The target is a UPF0102 family protein from Gammaproteobacteria (SAMN04488068_2930), or possibly one domain of it: MKGADAEDRALHYLQRQGLTLVRRNFRARGGEIDLVMRERDLLVLVEVRKRSSARYGDAAESVDARKRGRIVLAARWLLMQQPALARLATRFDVIAIDGDDRINWIRAAFDAGD

The starting binder is a nanobody, numbered sequentially along its chain: EVQLVESGGGLVQPGGSLRLSCAASGRTFSSLNMGWFRQAPGQEREFVALILAIGGITDYSDSAKGRFTISRDNAKNTVYLQMNSLKPEDTGVYFCAAKDLRTFRWAYWGQGTQVTVSS

The site runs along a helical stretch of the target from Val72 to Arg87 and continues into the strand at Ala89 and Thr90. The binder's CDR2 covers target Met80, Pro83 and Ala86 and forms a salt bridge with Arg87, while CDR3 lies against both helix and strand. All structures and effects here come from prediction rather than measurement, and real binding may differ. Each variant is built on and compared with the template, the best design so far.

Gly55→Phe + Leu101→Met + Phe104→Leu is predicted to bind far more weakly. In CDR3, Phe104 fills a largely nonpolar patch formed by target Val72, Ala75, Arg76, Leu79, Thr90 and Ala112. Leu101 only grazes the target, and Gly55 in CDR2 has no stable contact. The variant has no reliable bound structure, so lost packing at 104 cannot be separated from the cost of replacing a flexible glycine.

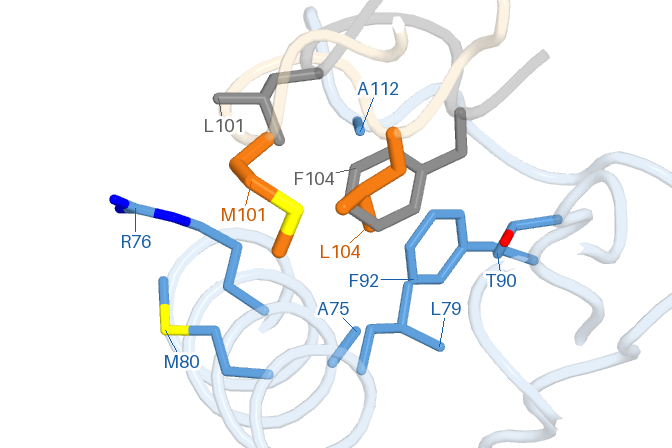
Phe104→Leu and Leu101→Met near target Arg76, Leu79 and Thr90, with old side chains in gray, new ones in orange and target residues in blue. Each close-up shows one of several predicted models, with close polar atoms joined by dashes; only those that persist from model to model count as bonds in the text.

With Lys99→Pro + Leu101→Val + Thr103→Gln, computed binding goes down sharply. Binder Lys99 hydrogen-bonds to the backbone of target Ala86 and Leu88, whereas the other two positions are peripheral. Proline cannot donate those bonds and may also distort the base of CDR3, though the model offers no dependable complex in which to check this.

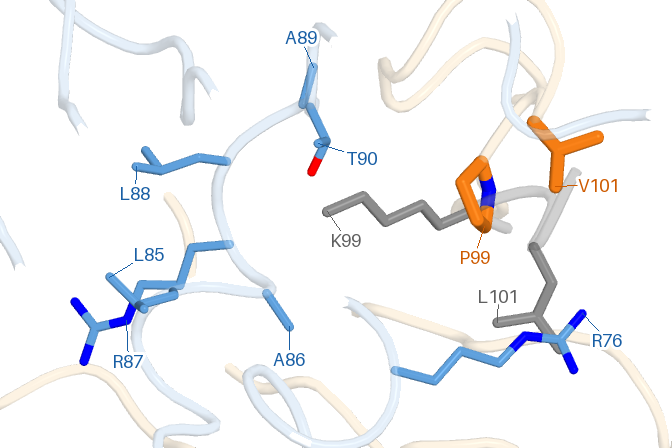
Lys99→Pro and Leu101→Val, laid onto the template's pose, near target Arg76, Ala86 and Leu88.

Lys99→Glu + Phe104→Leu + Arg105→Gly is computed to be strongly unfavorable, and its placement on the target is uncertain. Glutamate would bring negative charge toward the target backbone carbonyls that accept bonds from Lys99. Arg105 merely brushes target Ala89, but glycine there could loosen the loop. Either is a plausible cause, as is the smaller side chain at 104.

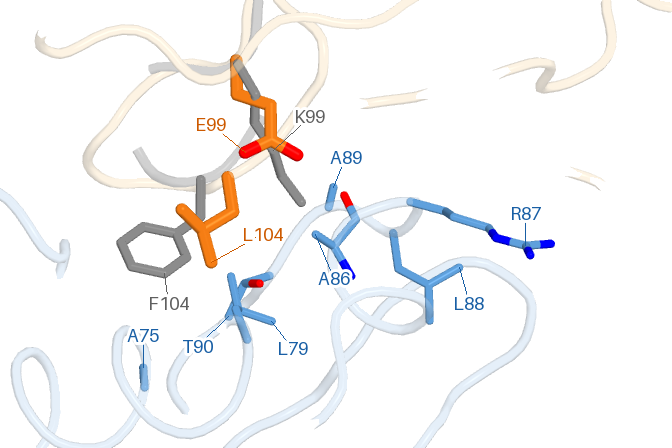
Phe104→Leu and Lys99→Glu, laid onto the template's pose, with target Leu79, Ala86, Leu88 and Thr90.

Trp106→Arg on its own is expected to reduce affinity greatly, leaving no trustworthy pose. The binder's tryptophan hydrogen-bonds to the backbone of target Arg87. Arginine can also donate hydrogen bonds, so the loss probably reflects the missing rigid ring, or a positive charge arriving near the target's own arginine.

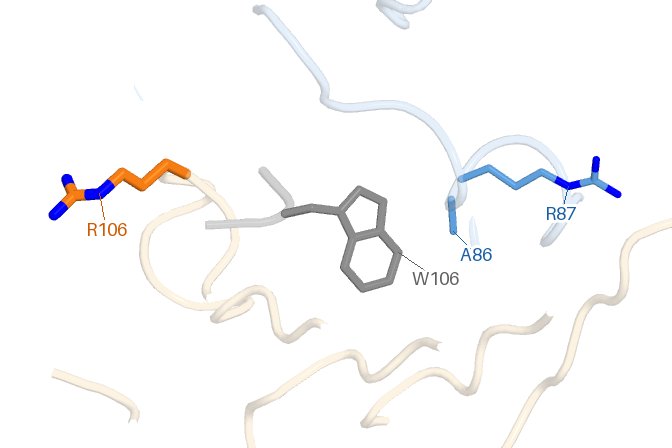
Trp106→Arg, laid onto the template's pose, beside target Ala86 and Arg87.

Lys99→Met + Phe104→Leu + Arg105→Asn is predicted to bind more tightly and becomes the template. Met99 trades lysine's hydrogen bonds for nonpolar contact with target Leu79. Leu104 covers less than phenylalanine did, but retains Val72, Ala75 and Thr90, including a backbone hydrogen bond to Thr90. Asn105 rests against Thr90 and bonds to its backbone, a natural role for a short amide beside a strand. Elsewhere, binder Trp106 now bonds to the backbone of target Ala86, Arg102 loses its backbone bonds to Ala112 and Gly113, and Leu50 leaves Arg87. No single swap can take the credit, but leucine at 104 is evidently workable with suitable neighbors.

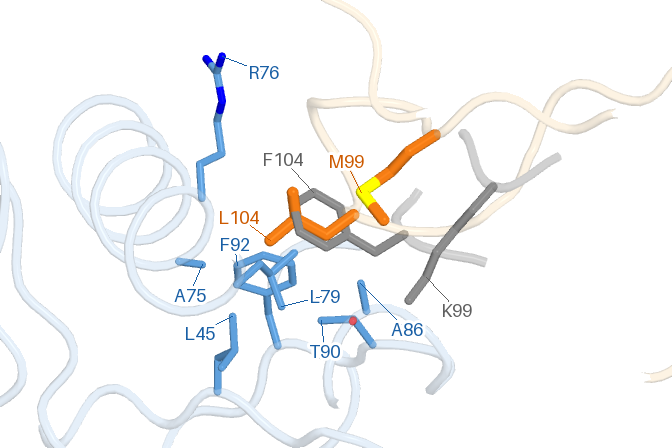
Phe104→Leu and Lys99→Met among target Ala75, Leu79, Ala86 and Thr90.

For Asp59→Lys + Met99→Leu + Asn105→His, computed binding drops steeply and no convincing complex emerges. Binder Asp59 sits against target Pro83 and Ala84 and pairs with Arg87, so lysine would turn attraction into repulsion. That is the simplest explanation, although the new contacts of Met99 and Asn105 are also at stake.

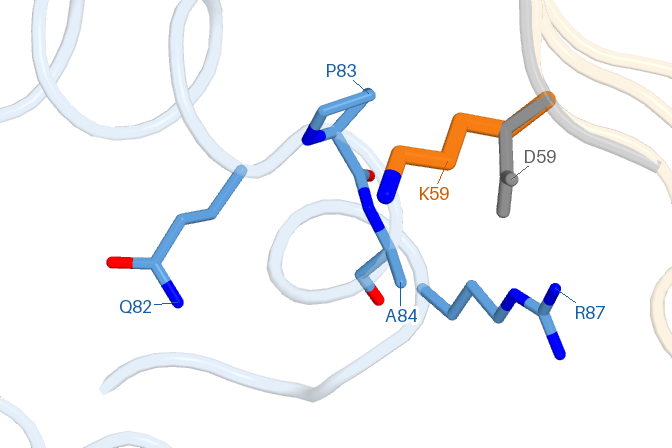
Asp59→Lys, laid onto the template's pose, near target Pro83, Ala84 and Arg87.

Leu50→Ile + Leu52→Thr + Arg102→Tyr is computed to be highly unfavorable. Locally, the swaps look harmless: Ile50 keeps target Ala86, Thr52 keeps Met80, and both add Pro83. Tyr102 touches target Gly113 and removes a positive charge from near Arg68. However, binder Ile57 loses Met80, and Leu104 shifts toward Leu79 and Ala112, giving up both its packing and its hydrogen bond at Thr90. This suggests that the grip on the strand matters more than the added contacts, including a new one between binder Leu101 and target Met80.

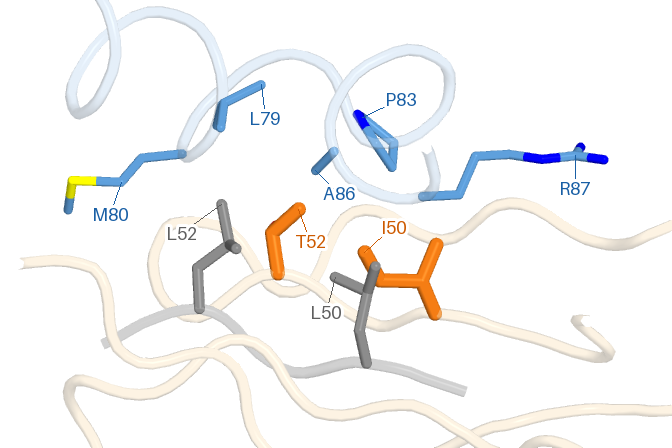
Leu52→Thr and Leu50→Ile facing target Met80, Pro83 and Ala86.

Leu52→Ala + Met99→Ile + Trp106→Arg is expected to reduce affinity severely, with no settled binding mode. Alanine shortens the side chain covering target Met80, and isoleucine adds branching where methionine reaches Leu79. Arginine removes the tryptophan that bonds to Ala86. Since that swap was very costly alone on the starting design, it may be sufficient here.

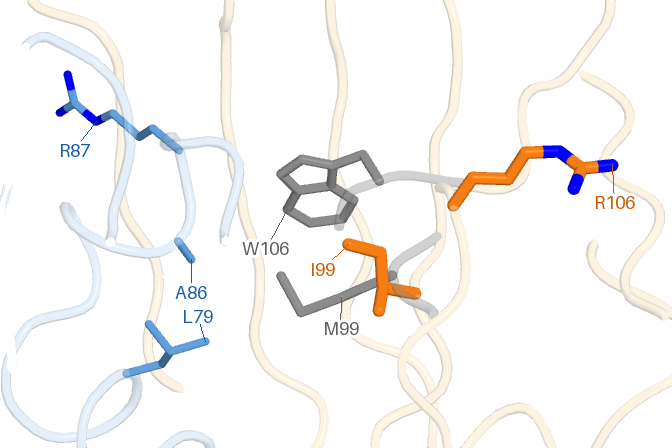
Met99→Ile and Trp106→Arg, laid onto the template's pose, with target Leu79, Ala86 and Arg87.

Ser30→Gly + Met99→Glu + Leu104→Phe is predicted to bind much more weakly, and its pose is unreliable. Ser30 in CDR1 has no lasting contact, and phenylalanine at 104 fitted the starting design. Suspicion therefore falls on Glu99, which would place a charge against the target's nonpolar Leu79, although phenylalanine may also suit the altered loop less well.

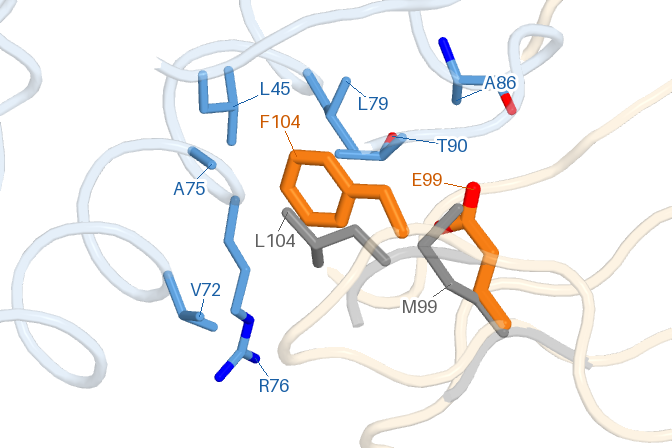
Leu104→Phe and Met99→Glu, laid onto the template's pose, among target Val72, Leu79, Ala86 and Thr90.

Leu50→Phe + Ile57→Leu + Leu104→Val sends computed binding far down. The binder's Leu50 lies on target Ala86, Ile57 on Met80 and Pro83, and Leu104 on Val72, Ala75 and Thr90. All three stay hydrophobic, yet the model cannot place the variant with confidence. Shape may be the problem, with phenylalanine crowding Ala86 or valine falling short of Val72.

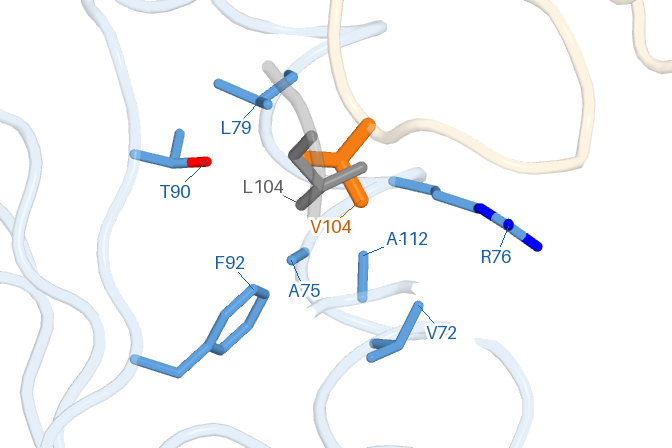
Leu104→Val near target Val72, Ala75, Leu79 and Thr90.

Ser31→Val + Thr103→Asn + Leu104→Ala is computed to be very unfavorable and yields no credible complex. Ser31 has no regular partner, and Thr103 only skims target Thr90 and Phe92. The likeliest cause is Ala104, whose methyl group would leave much of the patch between helix and strand unfilled.

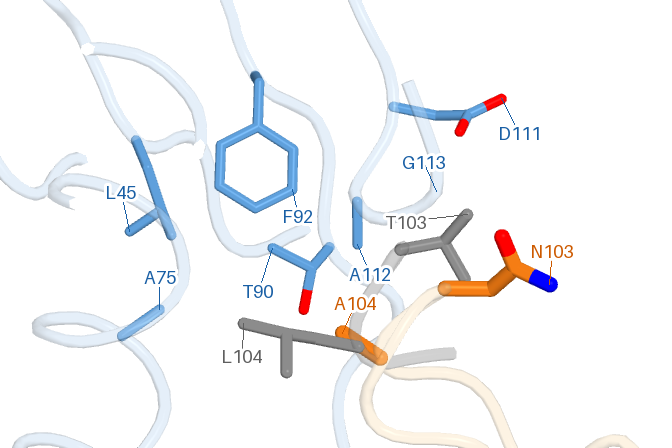
Leu104→Ala and Thr103→Asn near target Ala75, Thr90 and Phe92.

Ser31→Asp + Ile57→Ala + Thr58→Met is expected to enhance affinity, and all three swaps enter the template. Asp31 makes no steady contact in this model, and Met58, like the threonine before it, scarcely reaches target Pro83. Ala57 keeps Pro83 but lets go of Met80. Nearby, binder Leu52 moves from Met80 to Leu79 and Pro83, while Ile54 gains Arg76. A smaller residue at 57 may let CDR2 settle better along the helix, but its effect is not isolated.

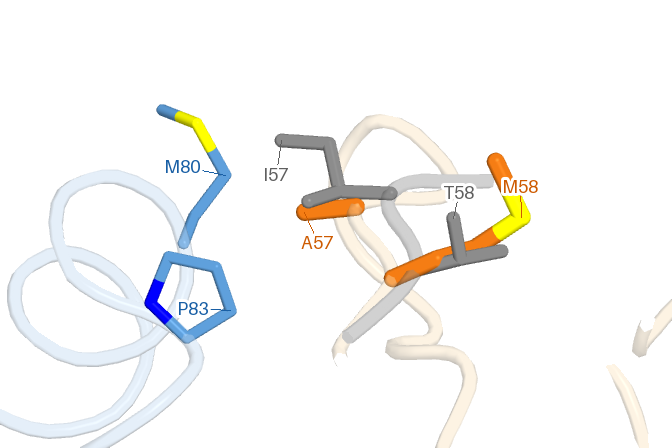
Ile57→Ala and Thr58→Met beside target Met80 and Pro83.

With Leu52→Trp + Met58→Glu + Asp59→Tyr, computed binding goes down heavily and the pose becomes uncertain. Tryptophan is probably bulky for the space Leu52 occupies against target Leu79 and Pro83, and tyrosine cannot reproduce Asp59's salt bridge with Arg87. Glu58 adds an acid next door, at a position that hardly meets the target and seems unable to compensate.

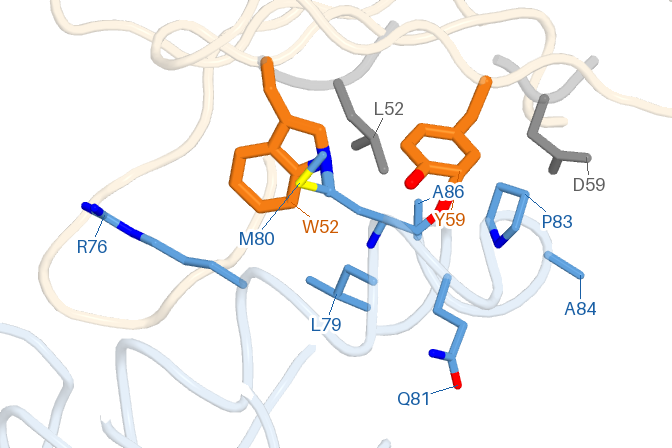
Leu52→Trp and Asp59→Tyr near target Leu79, Met80, Pro83 and Ala84.

Gly56→Asp + Met58→Thr + Met99→Glu is predicted to bind far more weakly, without a well-defined complex. Gly56 has no stable contact but may help CDR2 turn, and Thr58 simply restores the starting residue. Glutamate again replaces the methionine on target Leu79. Its presence in several poor variants suggests that an acid is unwelcome at 99, though each carries other swaps.

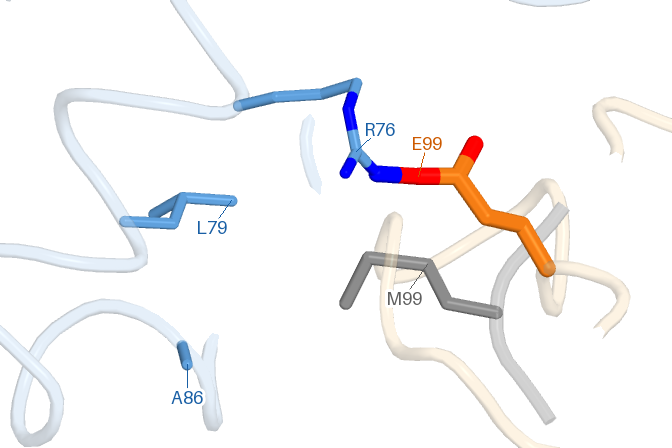
Met99→Glu near target Arg76, Leu79 and Ala86.

Leu104→Gln alone is expected to reduce affinity by a large margin. Glutamine retains the backbone hydrogen bond and packing with target Thr90 but loses Val72. Binder Asp31 gains a backbone hydrogen bond to target Arg76, which does not make up the difference. As the two side chains are similar in size, the inference is that this patch needs nonpolar character, and holding Thr90 is not enough.

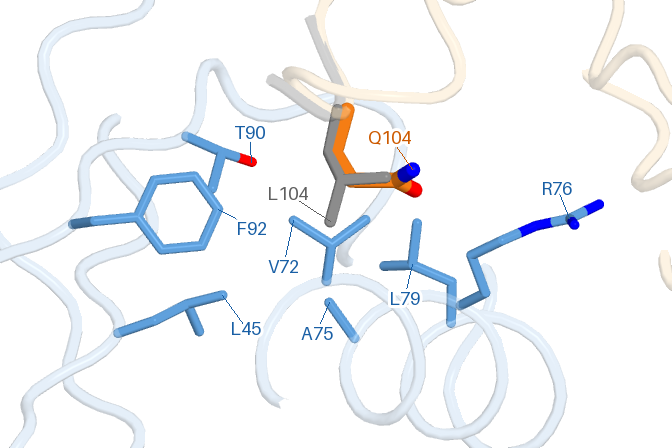
Leu104→Gln among target Val72, Ala75, Leu79 and Thr90.

Leu101→Met alone makes computed binding go up, and the template takes it on. In the preceding template, Leu101 leans on target Arg76 and bonds to it through the backbone. Methionine keeps only the packing, and binder Met99 also loses Leu79, so the contacts do not explain the gain. A flexible, unbranched chain may simply lie better along arginine's aliphatic portion. The same swap appeared in the first variant, whose poor result may thus have come from its other swaps or its different surroundings.

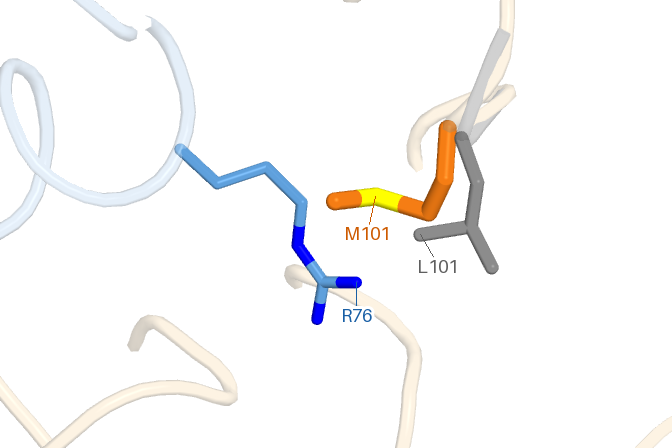
Leu101→Met beside target Arg76.

Leu50→Ser + Ile54→Ala + Ala57→Gly is computed to be deeply unfavorable, with no dependable pose. In the current template, Leu50 covers target Ala86 and Arg87, Ile54 spans Arg76, Trp77 and Met80, and Ala57 touches Met80 and Pro83. Shrinking all three probably strips too much nonpolar surface from CDR2.

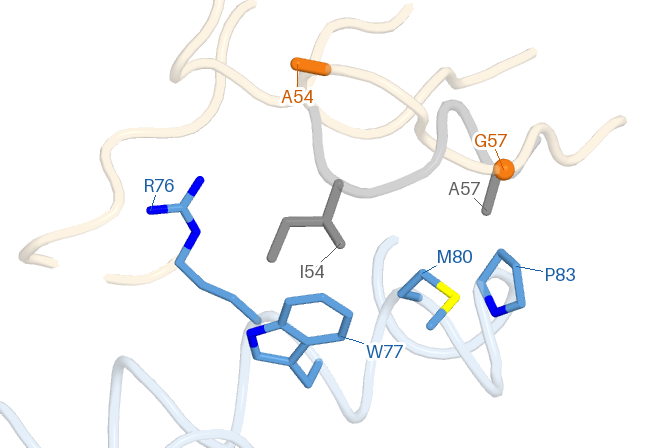
Ile54→Ala and Ala57→Gly, laid onto the template's pose, with target Arg76, Trp77, Met80 and Pro83.

The best design overall carries Ser31→Asp + Ile57→Ala + Thr58→Met + Lys99→Met + Leu101→Met + Phe104→Leu + Arg105→Asn. It is predicted to bind far more tightly than the start, with a confidently modelled interface in which binder Asp31 now forms a salt bridge with target Arg76. Its sequence is: EVQLVESGGGLVQPGGSLRLSCAASGRTFSDLNMGWFRQAPGQEREFVALILAIGGAMDYSDSAKGRFTISRDNAKNTVYLQMNSLKPEDTGVYFCAAMDMRTLNWAYWGQGTQVTVSS

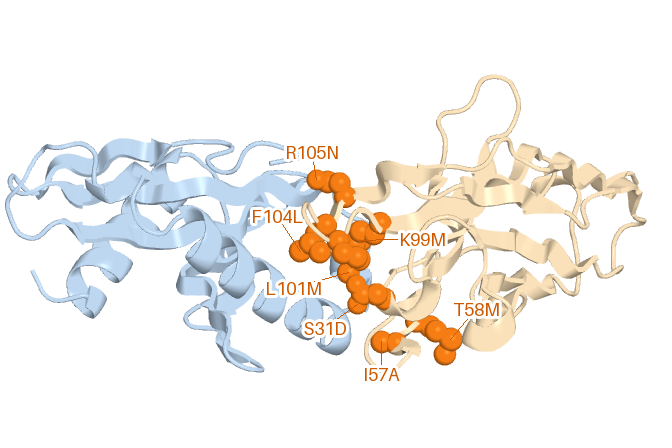
The final complex, with the target in pale blue, the binder in pale orange and side chains that differ from the start as orange spheres.

For this target, the predictions favor a binder that covers the helical face and holds the adjoining strand. The clearest evidence comes from single swaps: leucine over glutamine at binder position 104, against target Val72 and Thr90; tryptophan over arginine at 106, by the backbone of Ala86 and Arg87; and methionine over leucine at 101, along Arg76. With less certainty, they favor methionine at 99 together with Asn105 bonding to Thr90, and medium aliphatic side chains at 50, 52 and 54 over the stretch from Arg76 to Arg87, with a small alanine at 57. Acids at 31 and 59 complement target Arg76 and Arg87, and framework Phe47 also rests on Arg87.

The predictions argue against glutamine at 104 and arginine at 106. On evidence from combined swaps only, they also discourage small residues at 104, glutamate or proline at 99, loss of the acid at 59, large aromatics at 50 or 52, and wholesale trimming of CDR2.